The starting design was a 78-residue helical minibinder directed at a bacterial DUF1801 domain-containing protein. It had no dependable placement on that target, so none of its side chains could yet be assigned a partner.

Target sequence: MASKGSKSSRRSTAPQPKTKPSPSDVHDIIYFQRHKDDDPAMPAPGRAELLSWPDSVRAKVFAVAAAVAGAPPNRFSGGGYWEAMHGNMTGWYEIRLDGPGREHFRLFCQLDYDALDKDGAPVGKPYLVIIDGRRKAFRTTLAESEYAKIRALGIEYRNRNKPRSAI

Starting binder sequence: SEDEEFKELLEVFKESLERGDMSEFLKKLRKVDPEVFFEFLVSSEFYDALKKAYPGATAEQIMFAMFALIRAYREGRR

In silico complex, binder last:
């Protein structure tokens, strides 16, 4: 028996998917994971930092990340929790929280509209990529060398067929 | 007010967790202003309520619950 889907007529070839996902699409959240040729342990530095943070801070970071990803990011307006970075960090975003012990917590993220799967094929959905994180005392700034380390990890993400792990 | 809306959402959430039935919470959730919903998600009160109800919940399970709530919120407001 031929089953009849009620789907409106599909073109005879696979439809052209969007070449890039829209910035208006809900984003998936992923962790960057280092390639084994860069670090044999294949750590996810942002995940490792986040897991080291106090539970209450970690829960709030998850809430911010989820809210931003779902808004989506270009419509999110939760002042101070999610900020576009400037200068040498242009194109980066950070999730910003305070926690117990007079500390600031910063999670460094990128938005990826060109995500590839393990075989190099387009994923077709936008990612909010957690790259790295830092905690620091109130009223301090991170040294430029720390920002350089974060940027280097972003370069690894972009260059290594975009390695990642699921949240 | 937004404070009252937040408090009402939290109360319904806590009651729903105790009952094991999210129906009333989801109905209330659909009507909440987006700013109040965001404040709810980032609040210590939400986190504490979840941990009280599910003390063994992992950070990953809490995150998936938050994703589910965001999806339900957006779908209920279409």
């Amino acid at each position: 028996m031929a089953s009849k889907g009620s789907k409106s007529s599909r073109r005879s070839t696979a439809p052209q998917p969007k070449t890039k996902p829209s910035p208006s699409d809900v984003h998936d959240i992923i962790y960057f994971q280092r390639h084994k040729d860069d670090d044999p342990a294949m750590p996810a530095p942002g995940r490792a930092e986040l897991l080291s943070w106090p539970d209450s801070v970690r829960a709030k970071v998850f809430a911010v990340a989820a809210a931003v990803a779902g808004a989506p990011p270009n419509r999110f307006s939760g002042g101070g929790y999610w900020e576009a970075m400037h200068g040498n960090m242009t194109g980066w975003y950070e999730i910003r929280l305070d926690g117990p012990g007079r500390e600031h917590f910063r999670l460094f993220c990128q938005l990826d509209y060109d995500a590839l799967d393990k075989d190099g094929a387009p994923v077709g959905k936008p990612y909010l990529v957690i790259i790295d994180g830092r905690r620091k005392a109130f009223r301090t700034t991170l040294a430029e060398s720390e920002y350089a380390k974060i940027r280097a990890l972003g370069i690894e993400y972009r260059n290594r067929n975009k390695p990642r792990s699921a949240i | 007010s937004e404070d009252e809306e937040f408090k009402e959402l939290l109360e319904v959430f806590k009651e729903s967790l105790e009952r094991g039935d999210m129906s009333e919470f989801l109905k209330k959730l659909r009507k909440v202003d987006p700013e109040v919903f965001f404040e709810f998600l980032v609040s210590s009160e939400f986190y504490d309520a979840l941990k009280k109800a599910y003390p063994g919940a992992t950070a990953e399970q809490i995150m998936f619950a938050m994703f589910a709530l965001i999806r339900a919120y957006r779908e209920g407001r279409r």

Every structure and binding effect described here comes from computation rather than measurement. Mutations always refer to the binder, and each mutant was built from and compared with the parent, meaning the best design up to that point.

Binding with F38H+E60D+F64S was predicted to worsen. The mutant made an aromatic residue in helix 3 more polar, shortened an acid in helix 5 and replaced a large nonpolar ring in that same helix with serine. Like its parent, it lacked a reliable pose, so no particular contact could explain the decline.

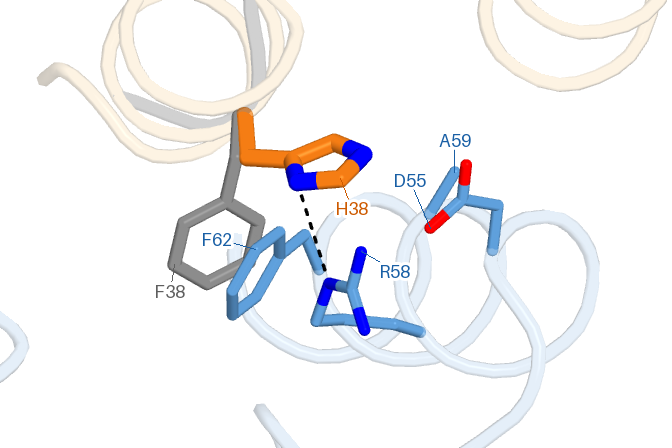
F38H near target D55, R58, A59 and F62, with the old binder overlaid on the new pose, the old side chain in gray, the new one in orange and target residues in blue. Dashes in these pictures mark polar contacts in a single prediction; only those that persist from model to model count as bonds in the text.

For F38R+E60L+F64L, the prediction was a setback. The same positions received different chemistry: a positive charge at 38, a nonpolar group in place of the acid at 60, and a smaller hydrophobe at 64. The placement remained uncertain, and the cost could not be divided among the mutations.

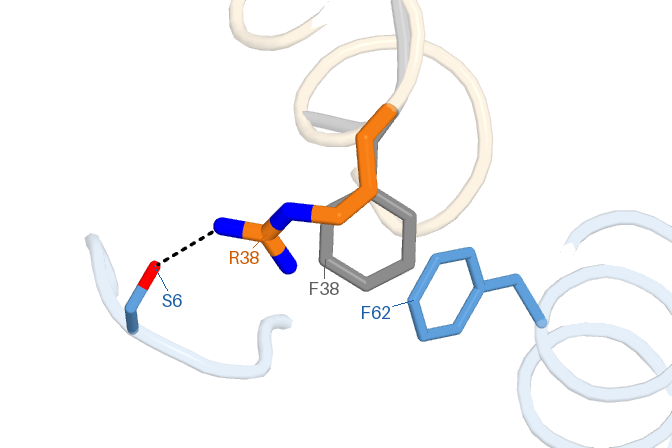
F38R with target S6 and F62, the old binder overlaid on the new pose.

It seemed from the modelling that E60M+M63Y+R74T, placed in the parent, was unfavorable to binding. This mutant removed an acid and a base from helix 5 and put a bulky ring between them. It found no settled position on the target, leaving the structural cause unknown.

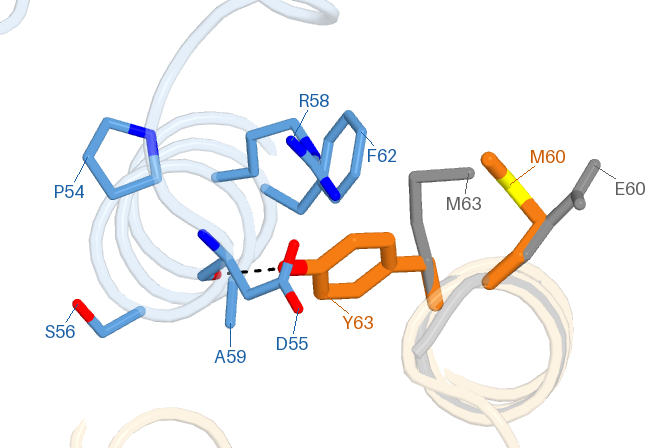
M63Y and E60M near target D55, R58, A59 and F62, the old binder overlaid on the new pose.

The V42Q+S44W+F67L variant was predicted to bind the target about as well as the parent. Unlike the parent, it had a pose that could be read. Binder L67 in helix 5 rested against target I29 and A69, Q42 in helix 3 grazed target K60 and A63, and W44 in helix 4 found no lasting partner. These contacts brought no overall gain, and the mutations were not kept.

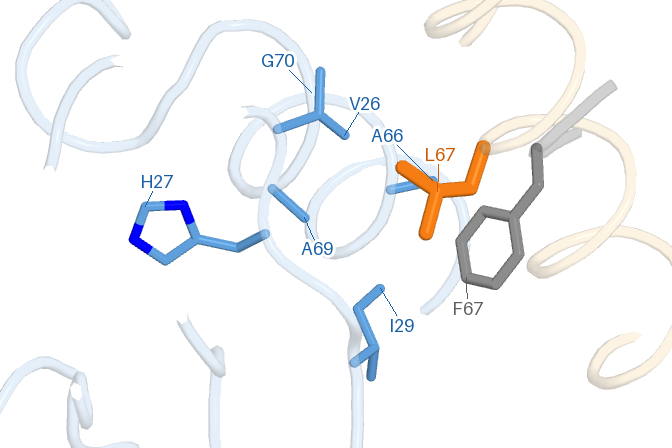
F67L among target V26, I29, A66 and A69.

M63S was expected to make the binder looser than the parent. As a single mutation, it showed that a small hydroxyl side chain served less well than methionine at this helix 5 position. Lost nonpolar surface was a possible reason, but neither design was placed firmly enough to check.

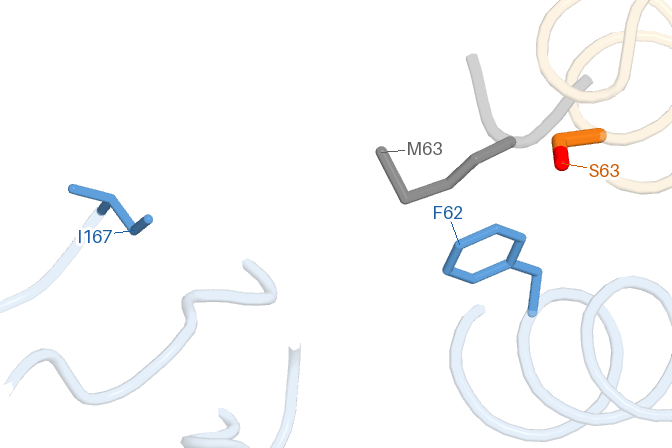
M63S with target F62 and I167.

Binding with L41V was predicted to hold. Valine kept this helix 3 position hydrophobic while shortening its reach. The pose stayed unresolved, so the result said little about what the position would need in a well-seated binder. Leucine was retained.

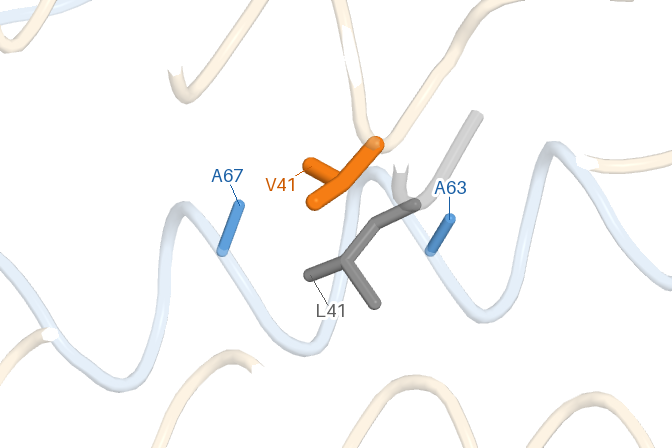
L41V with target A63 and A67.

The computed verdict on F38H+M63T+R74N was a setback. Histidine again replaced the phenylalanine in helix 3, while two long side chains in helix 5 became short, polar ones. With no trustworthy pose before or after, there were no contacts to account for the result.

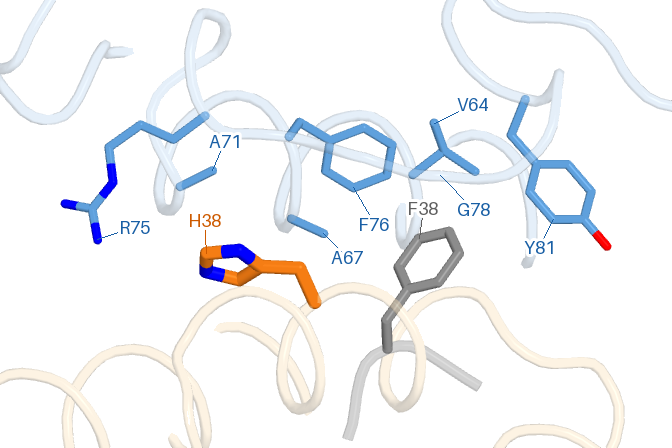
F38H near target V64, A67, F76 and Y81.

Y47H+M63Y+F64I appeared, in the prediction, to be unfavorable to binding. It shrank the ring at 47 in helix 4, introduced one at 63 and removed the one at 64. Rearranging aromatic bulk in this way did not anchor the binder, and the starting design remained the parent.

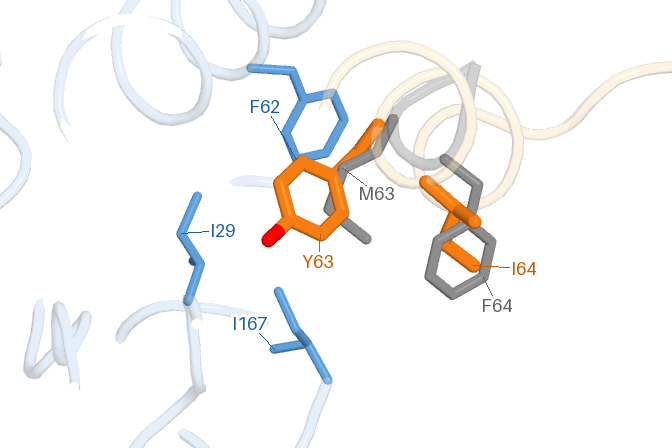
M63Y and F64I with target I29, F62 and I167.

The S44D variant was predicted to bind the target better. Where the serine had no assignable partner, binder D44 formed a salt bridge with K60 on a target helix, and the complex took on a defined pose. Because the mutation came alone, the gain could be credited to it. A carboxylate can balance lysine's positive charge in a way that neither serine nor the earlier tryptophan could, and this pairing plausibly helped fix the binder's orientation. The S44D mutant became the parent.

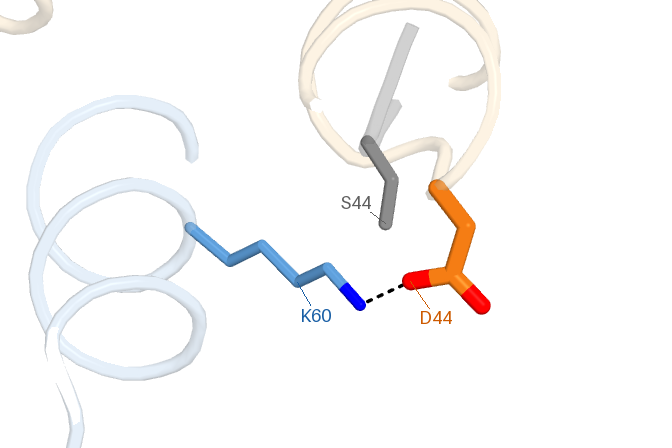
S44D with target K60.

E39R+I62L+M66K was expected to make the binder much looser than its new parent. The defined pose disappeared. In the parent, binder E39 had only brushed target Y81 and binder I62 had only brushed target A59, whereas binder M66 had lain against target A59 and A63. Alanines offer nothing to offset a lysine's charge, which made M66K a reasonable suspect. However, the charge reversal at 39 and the altered branching at 62 could also have contributed.

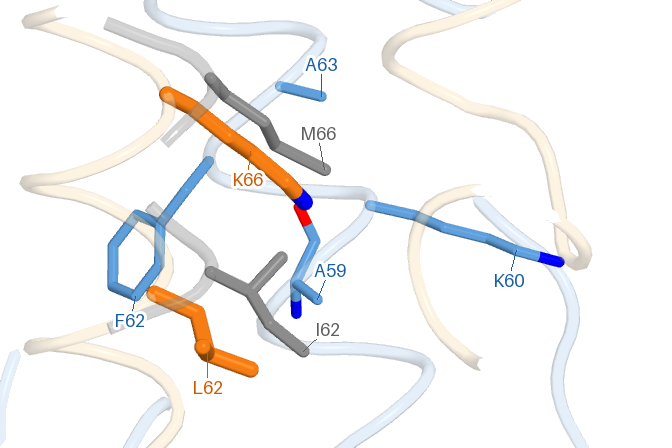
M66K and I62L near target A59, K60, F62 and A63.

Binding with M63E+F67L+I70V was predicted to improve greatly. All three mutations lay in helix 5. Binder M63 had leaned on target F62, and E63 preserved that contact while adding a salt bridge to target R47. Glutamate suited such a spot because its methylene groups could lie against a ring while its charged tip reached an arginine.

One turn along, binder F67 had contacted target I29 and A66, while L67 contacted F62 and A66. Binder V70 kept the isoleucine's contact with target A66, and the unchanged binder M66 now reached target F62 as well. The smaller side chains may have let the helix settle around that ring. No mutant separated the charge effect from the repacking, so the credit belonged to the set, which was carried forward with S44D.

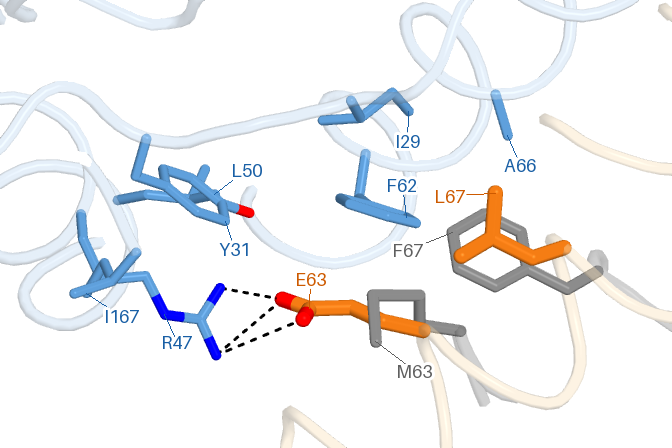
F67L and M63E among target I29, R47, F62 and A66.

For E35R+V42A+L67F, the prediction was a large setback. The binder no longer had a reliable pose. In the parent, E35 in helix 3 had no persistent partner, V42 lightly touched target K60, A63 and V64, and L67 sat against target F62 and A66. Restoring phenylalanine may have crowded the repacked helix, although an earlier parent had docked with F67. The added positive charge and the trimmed valine could not be excluded as causes.

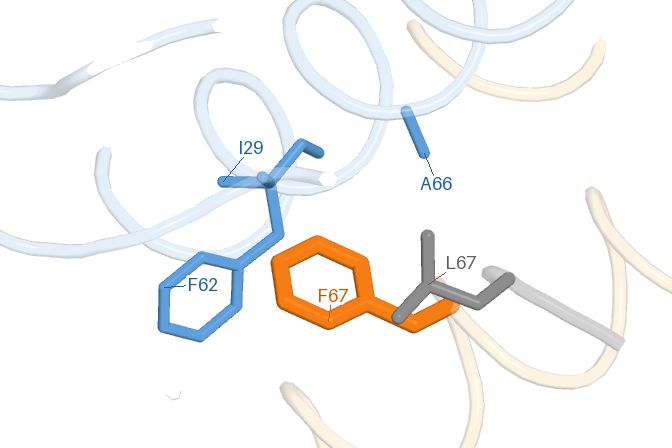
L67F with target I29, F62 and A66.

It seemed from the modelling that F38W+V42L+L67F was strongly unfavorable to binding. All three side chains grew, and the pose shifted. Binder F38 had nestled among target V64, A67, F76 and Y81, but W38 kept only A67 and F76. Binder F67 held on to target A66 and lost F62. Binder Y47 came away from target D55 and A59, and binder A59 from target R58.

There were gains too. Binder L42 made a backbone hydrogen bond to target K60 and pressed against K60, V64 and Y81. Binder E63 gained a salt bridge to target R58 and contact with A59, and binder M66 reached target K60. The extra bulk probably displaced the binder from a better fit, a reminder that new contacts can accompany weaker predicted binding.

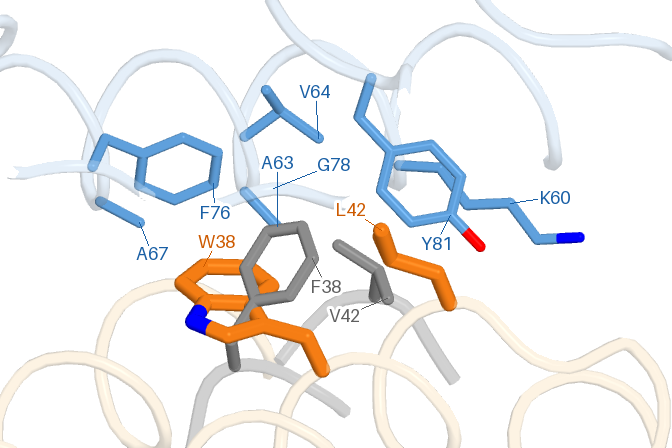
F38W and V42L among target K60, V64, A67, F76 and Y81.

The S43E+E60D+E63D variant was predicted to bind the target about as well as the parent. Binder D60 preserved the glutamate's salt bridge to target R47, while D63 stayed against target F62 and switched its charge partner from R47 to R58. In the binder loop, S43 had skimmed target K60, but E43 made no stable contact. Elsewhere, binder Y47 gained a hydrogen bond to target D55, and binder M66 lost target A59. The neighboring arginines apparently accommodated acids of either length, but with no net gain the parent stayed.

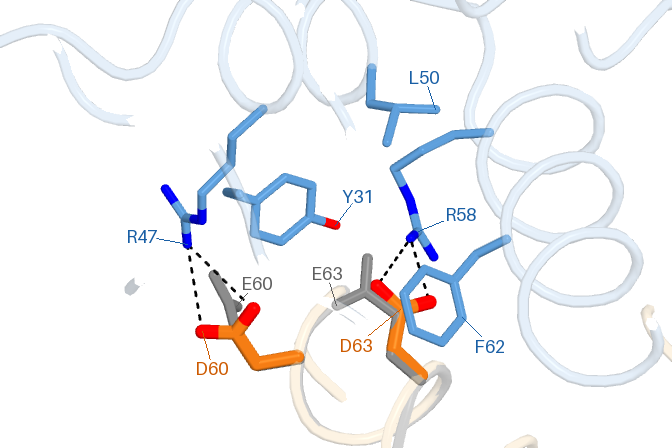
E63D and E60D near target R47, R58 and F62.

F38H+E60I+V70A was expected to make the binder far looser than the parent. Binder H38 retained target A67 and F76 but lost V64 and Y81, just as tryptophan had. Binder I60 could not form the glutamate's salt bridge and merely grazed target R47. Binder A70 still met target A66, and binder V42 gained packing against target Y81. Poorer filling of the hydrophobic patch and the missing charge pair were both plausible causes, though their shares were unknown.

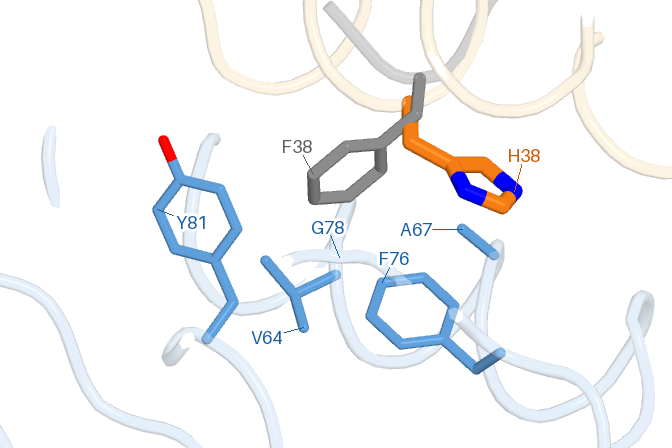
F38H among target V64, A67, F76 and Y81.

The best design overall was S44D+M63E+F67L+I70V. It had a confidently modelled interface and was predicted to bind far better than the starting design.

Final binder sequence: SEDEEFKELLEVFKESLERGDMSEFLKKLRKVDPEVFFEFLVSDEFYDALKKAYPGATAEQIEFAMLALVRAYREGRR

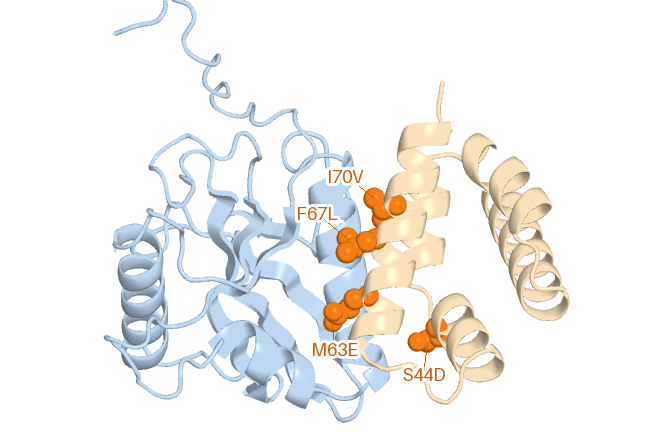
The final complex, with the target in pale blue, the binder in pale orange and the side chains that differ from the start as orange spheres.

For this target, the predictions favored a closely fitted nonpolar surface bordered by acids. Binder D44 paired with target K60, the only gain traced to a single mutation, while E60 and E63 paired with target R47. Aspartates at 60 and 63 were tolerated when introduced together.

The nonpolar surface ran along the target helix bearing A59, F62, A63 and A66, which received binder L41, M66, L67 and V70, all aliphatic side chains. Phenylalanine at binder position 38 covered target V64, A67, F76 and Y81 more fully than histidine or tryptophan did. Binder Y47 lay over target D55, S56 and A59, binder A59 met target R58, and binder R74 rested on target V26.

The predictions argued against serine at 63 and, less certainly because these changes came in groups, against replacing F38, removing the acid at 60, putting a positive charge at 66 or adding bulk at 42 and 67. They favored acids placed where they could reach the target's basic residues, with hydrophobic side chains just large enough to fit between them.